# Side-chain swaps in a nanobody against pyroglutamyl-peptidase I

The target is pyroglutamyl-peptidase I from Breoghania, a member of an enzyme family that removes pyroglutamate from the N-terminus of peptides. Its binding site is built mostly of loops, with a few strand and helix residues among them. The binder is a 117-residue nanobody (VHH), numbered sequentially along its chain rather than by an antibody scheme.

Target sequence: MGTQPKTLLVTGFGAFPGVPANPTEALIANLAAGDPLAGAGIEMRCHLLPVTWAMLEAELPALYGAHRPDAVVHFGVAARRAMVCIESRARNAASGLDAAGCCRPGHSLLAPGGPLARSSTLPTGRLVSAVEACGVRARVSRDAGAYLCNATLWTSLAQGIPSVFMHMPLPGAGDPADTRPDAEGQARAARAVLATVSAHLNR

Starting nanobody: QVQLQESGGGLVQAGGSLRLSCAASGSLFGIISMGWYRQAPGKQRELVAVISSVGTFYADSVKGRFTISRDNAKNTVYLQMDSLRPEDTAVYYCNANPVDLSQPMYWGQGTQVTVSS

Here is the predicted structure of the unmutated complex.
Amino acid sequence: MGTQPKTLLVTGFGAFPGVPANPTEALIANLAAGDPLAGAGIEMRCHLLPVTWAMLEAELPALYGAHRPDAVVHFGVAARRAMVCIESRARNAASGLDAAGCCRPGHSLLAPGGPLARSSTLPTGRLVSAVEACGVRARVSRDAGAYLCNATLWTSLAQGIPSVFMHMPLPGAGDPADTRPDAEGQARAARAVLATVSAHLNR
Amino acid sequence: QVQLQESGGGLVQAGGSLRLSCAASGSLFGIISMGWYRQAPGKQRELVAVISSVGTFYADSVKGRFTISRDNAKNTVYLQMDSLRPEDTAVYYCNANPVDLSQPMYWGQGTQVTVSS
Repeated sequence: MGTQPKTLLVTGFGAFPGVPANPTEALIANLAAGDPLAGAGIEMRCHLLPVTWAMLEAELPALYGAHRPDAVVHFGVAARRAMVCIESRARNAASGLDAAGCCRPGHSLLAPGGPLARSSTLPTGRLVSAVEACGVRARVSRDAGAYLCNATLWTSLAQGIPSVFMHMPLPGAGDPADTRPDAEGQARAARAVLATVSAHLNR
Repeated sequence: QVQLQESGGGLVQAGGSLRLSCAASGSLFGIISMGWYRQAPGKQRELVAVISSVGTFYADSVKGRFTISRDNAKNTVYLQMDSLRPEDTAVYYCNANPVDLSQPMYWGQGTQVTVSS
């Protein structure tokens, strides 16, 4: 018997009471149904994270313990961006109230006394190329913000796990001037990213 | 960016009513809900009501007494507060929730509601 298969943790964000489902919820369901890593020898574990600061100390660490992932890909929406952004780093910063009205305990820093930033060790330029090969515009970004998307990436990187965050624009509405991918294009781009991370893990 | 301006707060006797307004300006692109939170002195800010394309949500403490509504033509959200109690005394904040978790939610400056016994 050989080594245990490698595991890729894949997350999106879940709904909050009274708030419509986050588009990454549908994306995660799509990925789980049509496993893009079939035949690669990689176990994919898909989960939705609560949209609260408390998630960083509860649900997310529980996933690290349960799955012992070899890499993590987080998905989130960046409504102001016109294209897919592959986030190459997370900042040691936390700001704002979450959907429950709570601030981050310990306030403006994710890790007091820690480094100012943490960088992905995944091949972010190659991830961009894979997305563009699907006909979807993408770029590398070094600014995931200072809120839950950034904090989620930071937390995975702080575990020493190869991790990346993929920011998705809102799905395009079919207007000819709108260059954003529709939901189908977003799913293709996400699968290309996961396949590329899987190939990286098997190198 | 979204800017939010609350109005309609004030002093009212217990059992009375107030209607808060929140006028939104700027681009509402990517805003999936609007709502009201409140913060009493020495307490954490708490959710009061939310309105979105899929409906409304109310905190248990205000259900049946408060009604949130929206005028899309004016980009304005209202909170009708009936049967007010002294424990409703707080600064009320309008909120706009982007689907985008790379940046925090948008908040107004707040309007004081004081309910005397």

In the starting model, the nanobody's CDR3 loop lies among target F13, V51, V77 to A79 and Y147 to C149. CDR1 and CDR2 meet the target loop around G18, and the framework rests against target L97 to C102.

All structures and effects described here are computed predictions, not measurements. Each design carries one swap and is compared with the reference, the best design up to that point.

## CDR1 and CDR3 around target R80, H167 and V19

The first design carries S27G in CDR1, where the serine only grazes target R80. Predicted engagement of the target wanes. The variant has no reliable pose, so its contacts cannot be read. Glycine may loosen the loop, since it allows the backbone more conformations than serine does.

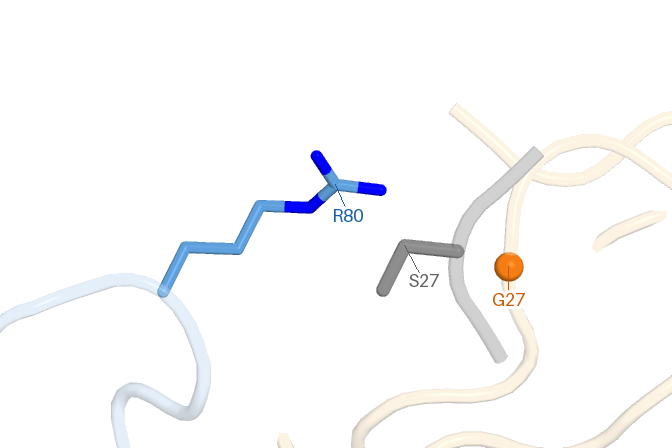
S27G near target R80, with the old side chain in gray, the new one in orange and target residues in blue, as in all close-ups. Only one of the repeated predictions is pictured each time, with dashes for its possible hydrogen bonds; a bond that most other predictions lack is treated as absent in the text.

S102R alters a CDR3 serine that lightly touches target V77, A144 to Y147, C149 and H167. Binding drops steeply, per the model, and no dependable pose emerges. With so many neighbors around the serine, a long, charged arginine is probably hard to accommodate.

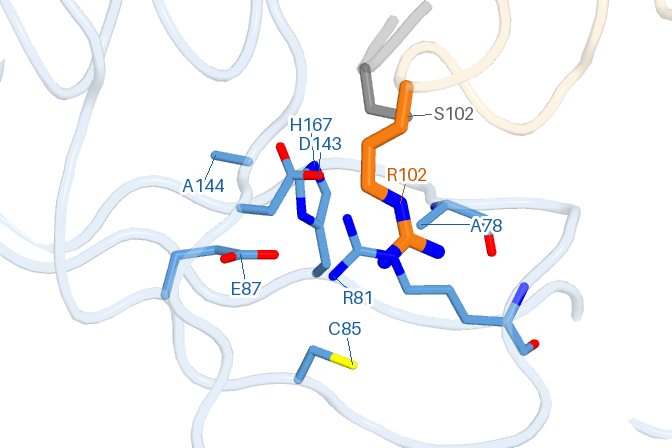
S102R laid onto the earlier design's pose, with target A78, R81, E87, D143 and H167 among the residues drawn.

S102D puts a short acidic side chain in the same surroundings. This swap is a predicted loss for binding, and the pose is again uncertain. Aspartate is much smaller than arginine, so the cost of partly burying a charge may matter here as well as bulk.

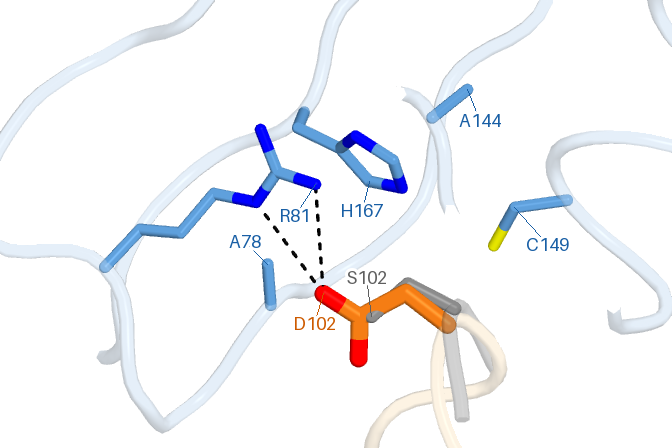
S102D with target A78, R81, A144, C149 and H167.

N97L replaces a CDR3 asparagine that brushes target V19. The binder bearing it is predicted to underperform the reference. A hydrophobic neighbor might seem to suit leucine, but the model settles on no clear placement. The asparagine's amide may help shape the base of the loop.

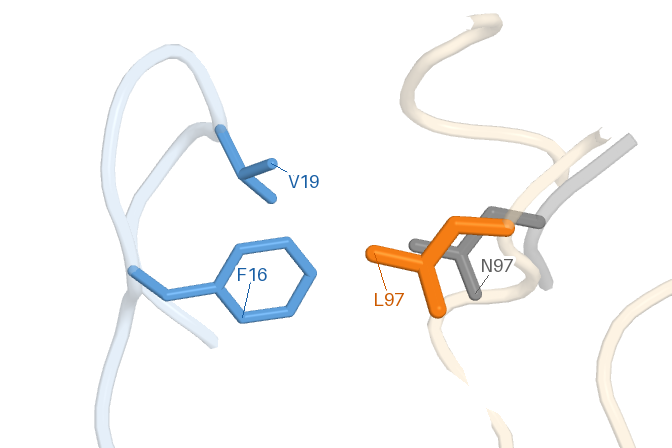
N97L with target F16 and V19.

S33T adds a methyl group to a CDR1 serine that also makes only glancing contact with target V19. Predicted binding improves greatly, and this design becomes the reference. The threonine still only skims V19, and the changes appear elsewhere. Framework R45 gains packing and a backbone hydrogen bond with target A100, while framework Y37 trades its hydrogen bond to target A99 for packing. In CDR1, F29 leaves target L170 and I32 leaves target V19. The nanobody appears to seat itself differently, though the local contact does not explain why.

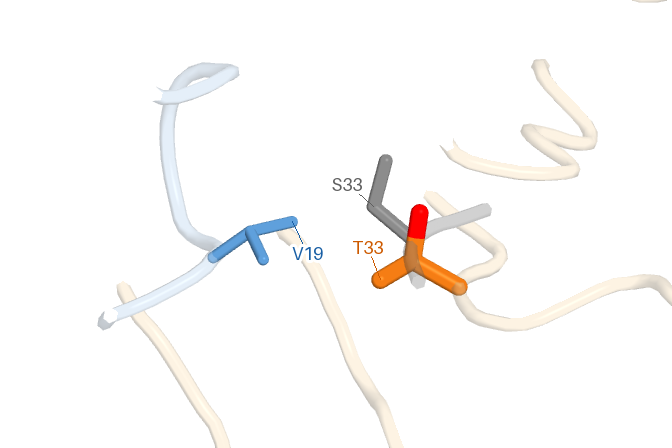
S33T with target V19.

## The CDR3 flank facing target R80

Q103E, made with T33 now in place, changes a glutamine that lightly touches target R80 and Y147. Computed engagement of the target weakens. The glutamate packs on R80 and forms a salt bridge with it, but framework Y37 and R45 lose their packing on target A99 and A100. An exposed charge pair often yields little because water competes for both partners, and this one seems not to repay the lost packing.

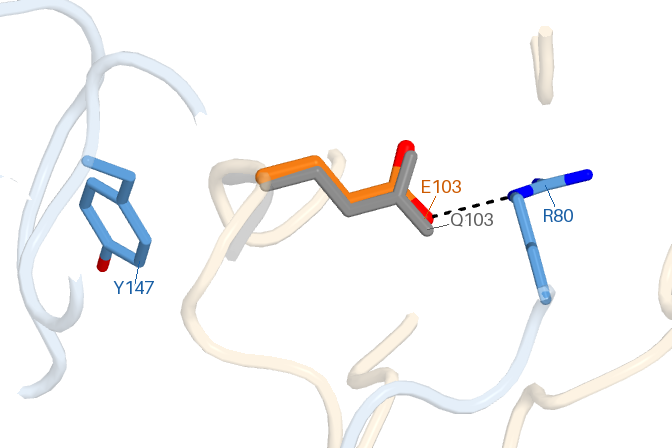
Q103E with target R80 and Y147.

Y106N replaces a tyrosine whose only contact is a faint one with target R80. Modelled binding falls sharply. The asparagine has no lasting contact with the target, the same framework packing disappears, and the binder's N97 loses the packing it has on target F16 in the reference. The aromatic ring may support the shape of CDR3, a role that its own target contacts would not reveal.

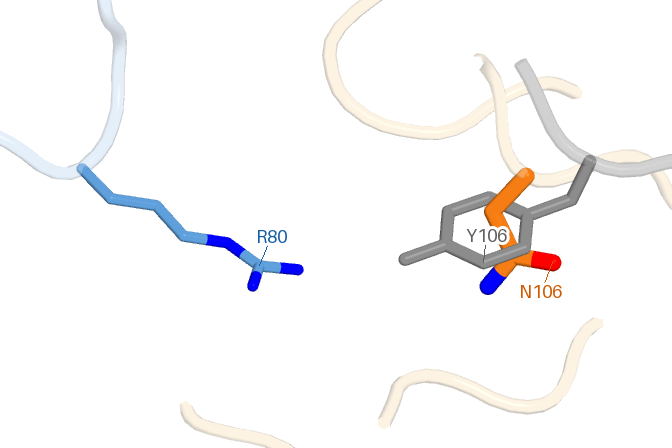
Y106N with target R80.

## The CDR3 tip and neighboring loops

S102G removes the side chain of the serine that sits loosely among target V77, A78, A144 to Y147, C149 and H167. The model counts this as a loss for binding. Glycine no longer reaches target A78, A144 or A146, and Y37 and R45 lose their hold on target A99 and A100. Smallness alone is evidently not enough. Serine may fill the space while keeping the loop firmer than glycine can.

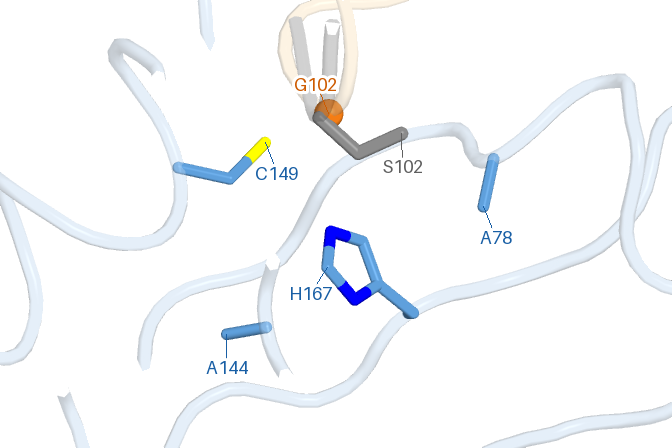
S102G with target A78, A144, C149 and H167.

L101I changes a leucine that packs on target F13, F16, V51, Y147 and L148, and whose backbone hydrogen-bonds to those of target L148 and C149. This binder falls far short of the reference in the prediction. Isoleucine picks up packing on C149 but loses Y147 and the hydrogen bond to L148, and the binder's N97 comes away from F16. The two side chains are equal in size, so the likely cause is shape: isoleucine branches one carbon closer to the backbone.

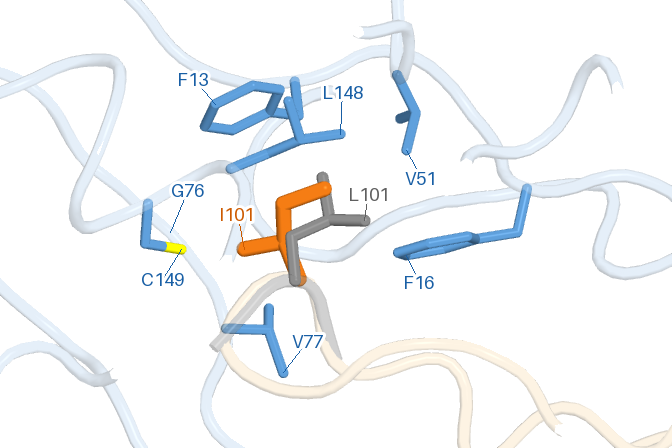
L101I with target F13, F16, V51, G76, V77, L148 and C149.

T33A trims the CDR1 threonine that skims target V19. Predicted binding remains comparable, and the reference keeps threonine. Alanine touches V19 just as lightly, so the hydroxyl appears dispensable. The contacts do not show why both residues fare better than the original serine.

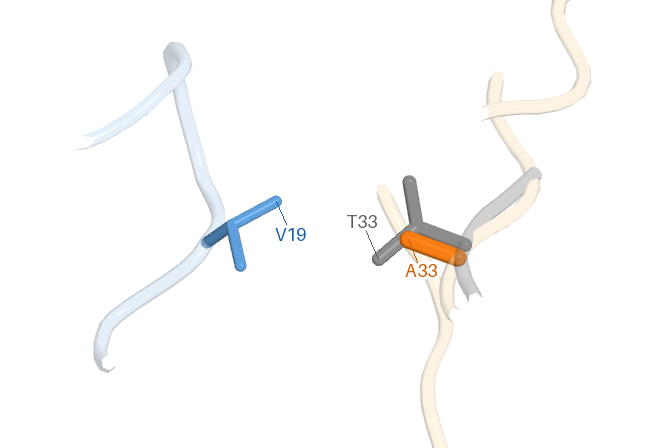
T33A with target V19.

D100V replaces an aspartate that packs on target A78 and A79 and hydrogen-bonds to the backbone of A79. Modelled engagement of the target declines steeply. No trustworthy pose is found. Valine's side chain cannot accept a hydrogen bond, so it probably removes a polar anchor next to the binder's L101.

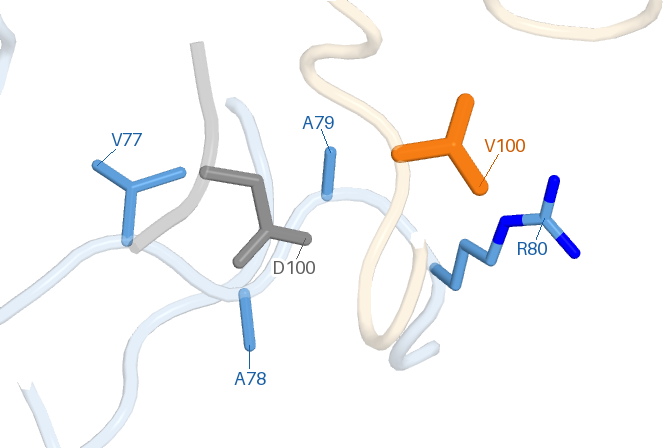
D100V laid onto the earlier design's pose, with target V77, A78, A79 and R80.

## The edge of CDR2

V54E changes a valine that packs on target P20 in the starting design but has no persistent target contact in the current reference. Binding rises, per the model, and the design with both T33 and E54 becomes the reference. The glutamate also stays clear of the target, so the contacts do not account for the gain. A charged residue may simply suit an exposed position better than a hydrophobic one.

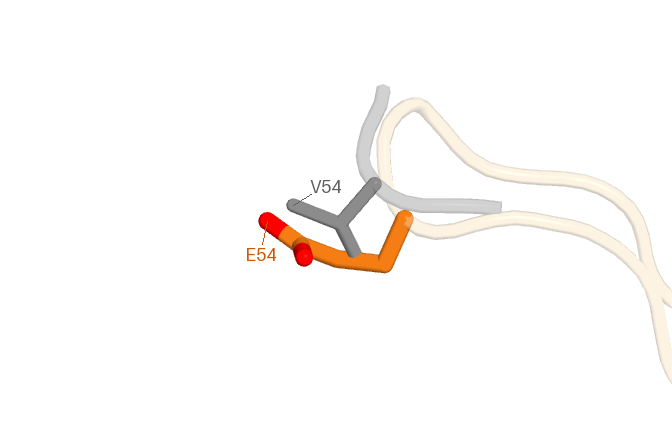
V54E, with no target residue close enough to be drawn.

## CDR3 positions 100 to 102

L101I is now made on the reference carrying E54, where the leucine has the same hydrophobic neighbors and backbone bonds as before. The swap is a large predicted loss. Isoleucine keeps both hydrogen bonds this time, adds one to target V77, and packs on target G76, C149 and F165. However, it loses target F16 and Y147, and framework Y37, Q44 and R45 give up contacts with target A99 and A100. The new contacts probably reflect a displaced loop rather than a better fit.

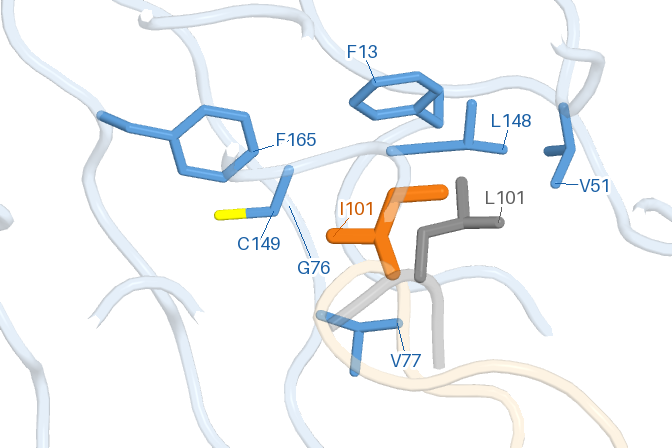
L101I with target F13, V51, G76, V77, L148, C149 and F165.

D100V is also made on this reference, whose aspartate still lies against target A78 and A79 and bonds to the A79 backbone. The resulting binder is predicted to do far worse than the reference and again lacks a reliable pose. The agreement across two backgrounds supports an anchoring role for the aspartate.

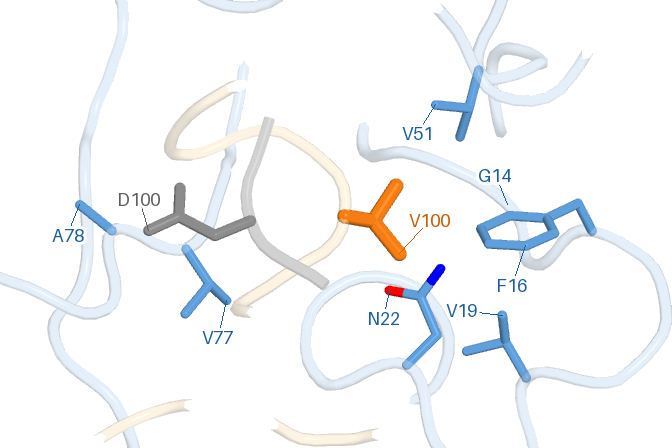
D100V with target G14, F16, V19, N22, V51, V77 and A78.

S102E replaces the serine, which in this reference packs on target A78 and H167. Computed binding deteriorates markedly. The glutamate forms a salt bridge with target R81 in place of that packing. The binder's I32 and T33 now pack on target V19, and its Y37 moves from target A99 to F16, while Q44 and R45 lose contacts with target A100. Accommodating the longer side chain appears to shift the whole nanobody.

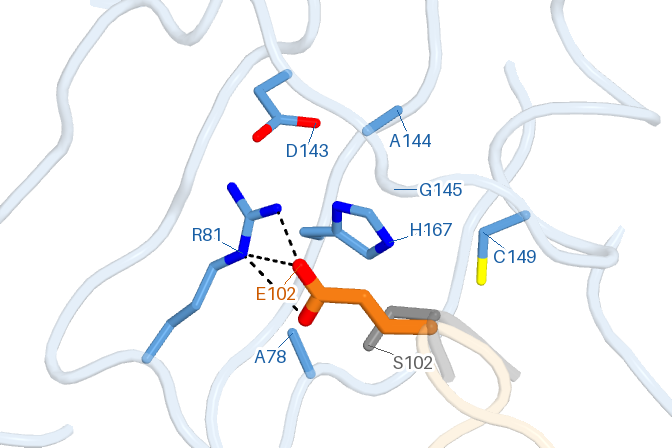
S102E with target A78, R81, D143, A144, G145, C149 and H167.

S102R places a positive charge at the same spot between target A78 and H167. Predicted engagement of the target is much weaker. The arginine packs on target R81, A144 and H167, forms a salt bridge with target D143 and makes a backbone hydrogen bond with target A146. It also brings its charge close to the like charge of R81, and the same framework contacts with A99 and A100 are lost. Repulsion may contribute, but both charges fare poorly here, which points to a space suited to a small, neutral residue.

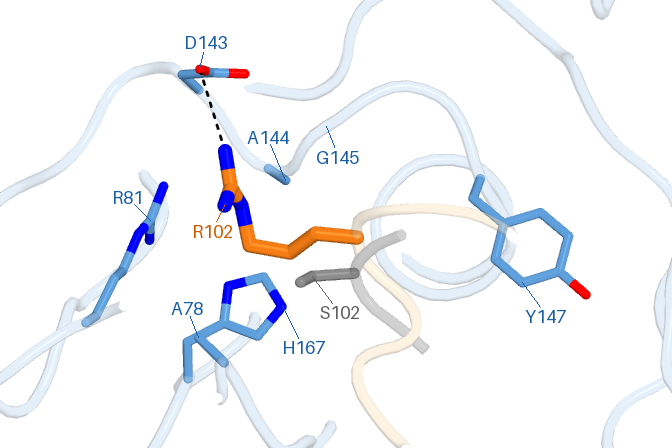
S102R with target A78, R81, D143, A144, G145, Y147 and H167.

## Hydrophobic contacts in CDR2 and CDR3

F57S replaces a CDR2 phenylalanine that packs on target G18. Binding drops heavily in the model. The serine makes no stable contact, framework Y37 shifts from target A99 to P17, and Q44 and R45 stop packing on target A100. Glycine leaves its backbone exposed for a flat ring to lie on, and serine is probably too short to replace that support.

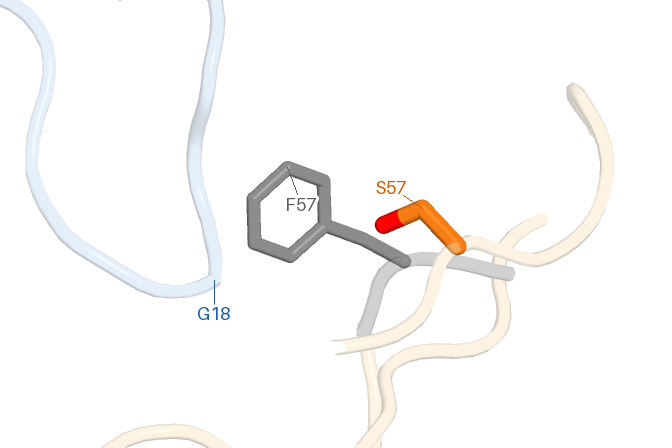
F57S with target G18.

L101M puts an unbranched side chain in place of the leucine held among target F13, F16, V51, Y147 and L148. The result is a predicted loss for binding, though a smaller one than with isoleucine. Methionine keeps both backbone hydrogen bonds and most of the packing, and the binder's Y106 gains a hydrogen bond to target R80. Like isoleucine in both of its models, however, it loses target Y147, which suggests that leucine's forked tip fits this pocket more completely.

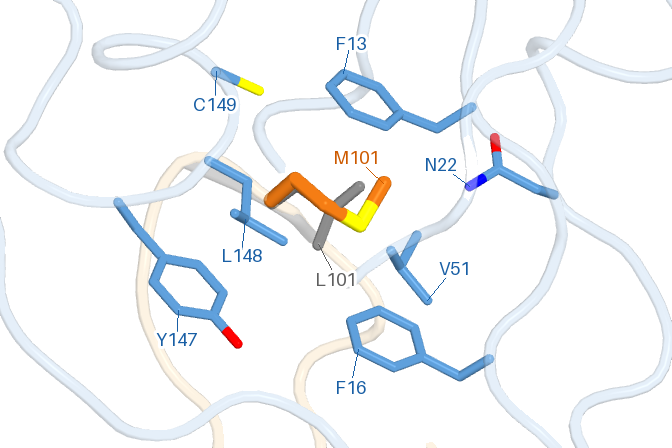
L101M with target F13, F16, N22, V51, Y147, L148 and C149.

## The interface as a whole

The best design overall carries S33T and V54E. Its predicted binding is far better than that of the starting nanobody, although the modelled interface is only moderately certain.

Final nanobody: QVQLQESGGGLVQAGGSLRLSCAASGSLFGIITMGWYRQAPGKQRELVAVISSEGTFYADSVKGRFTISRDNAKNTVYLQMDSLRPEDTAVYYCNANPVDLSQPMYWGQGTQVTVSS

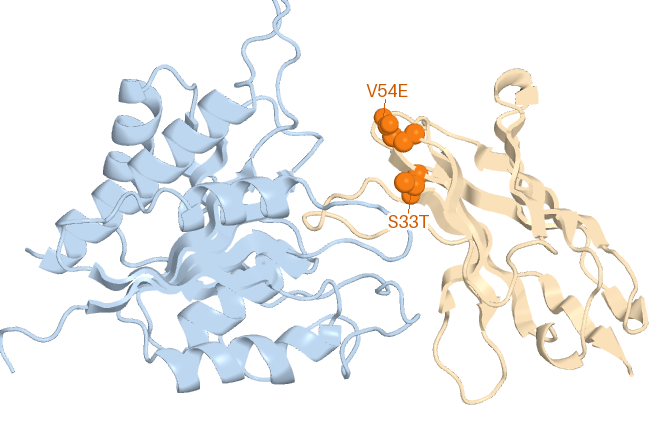
The whole final complex, with the target in pale blue, the binder in pale orange and the side chains that differ from the start as orange spheres.

The predictions favor a CDR3 tip with three distinct side chains. Binder position 100 suits aspartate, which hydrogen-bonds to the target's A79 backbone. Position 101 suits leucine, packed among target F13, F16, V51, Y147 and L148, with its backbone bonded to L148 and C149. Position 102 suits a small, neutral serine against target A78 and H167.

Around this core, the models favor the binder's aromatic F57 over target G18 and retain its S27, N97, Q103 and Y106. Threonine or alanine serves at position 33 and glutamate at position 54, although neither preference is explained by direct contacts. Framework Y37, Q44 and R45 rest on target A99 and A100. These residues are never swapped, but many weaker designs lose their contacts.

The predictions disfavor valine at binder position 100, isoleucine or methionine at 101, glycine or a charged residue at 102, and small replacements for the rings at 57 and 106. They also argue against seeking salt bridges with target R80, R81 or D143 at the cost of existing packing, since every swap that forms one lowers predicted binding.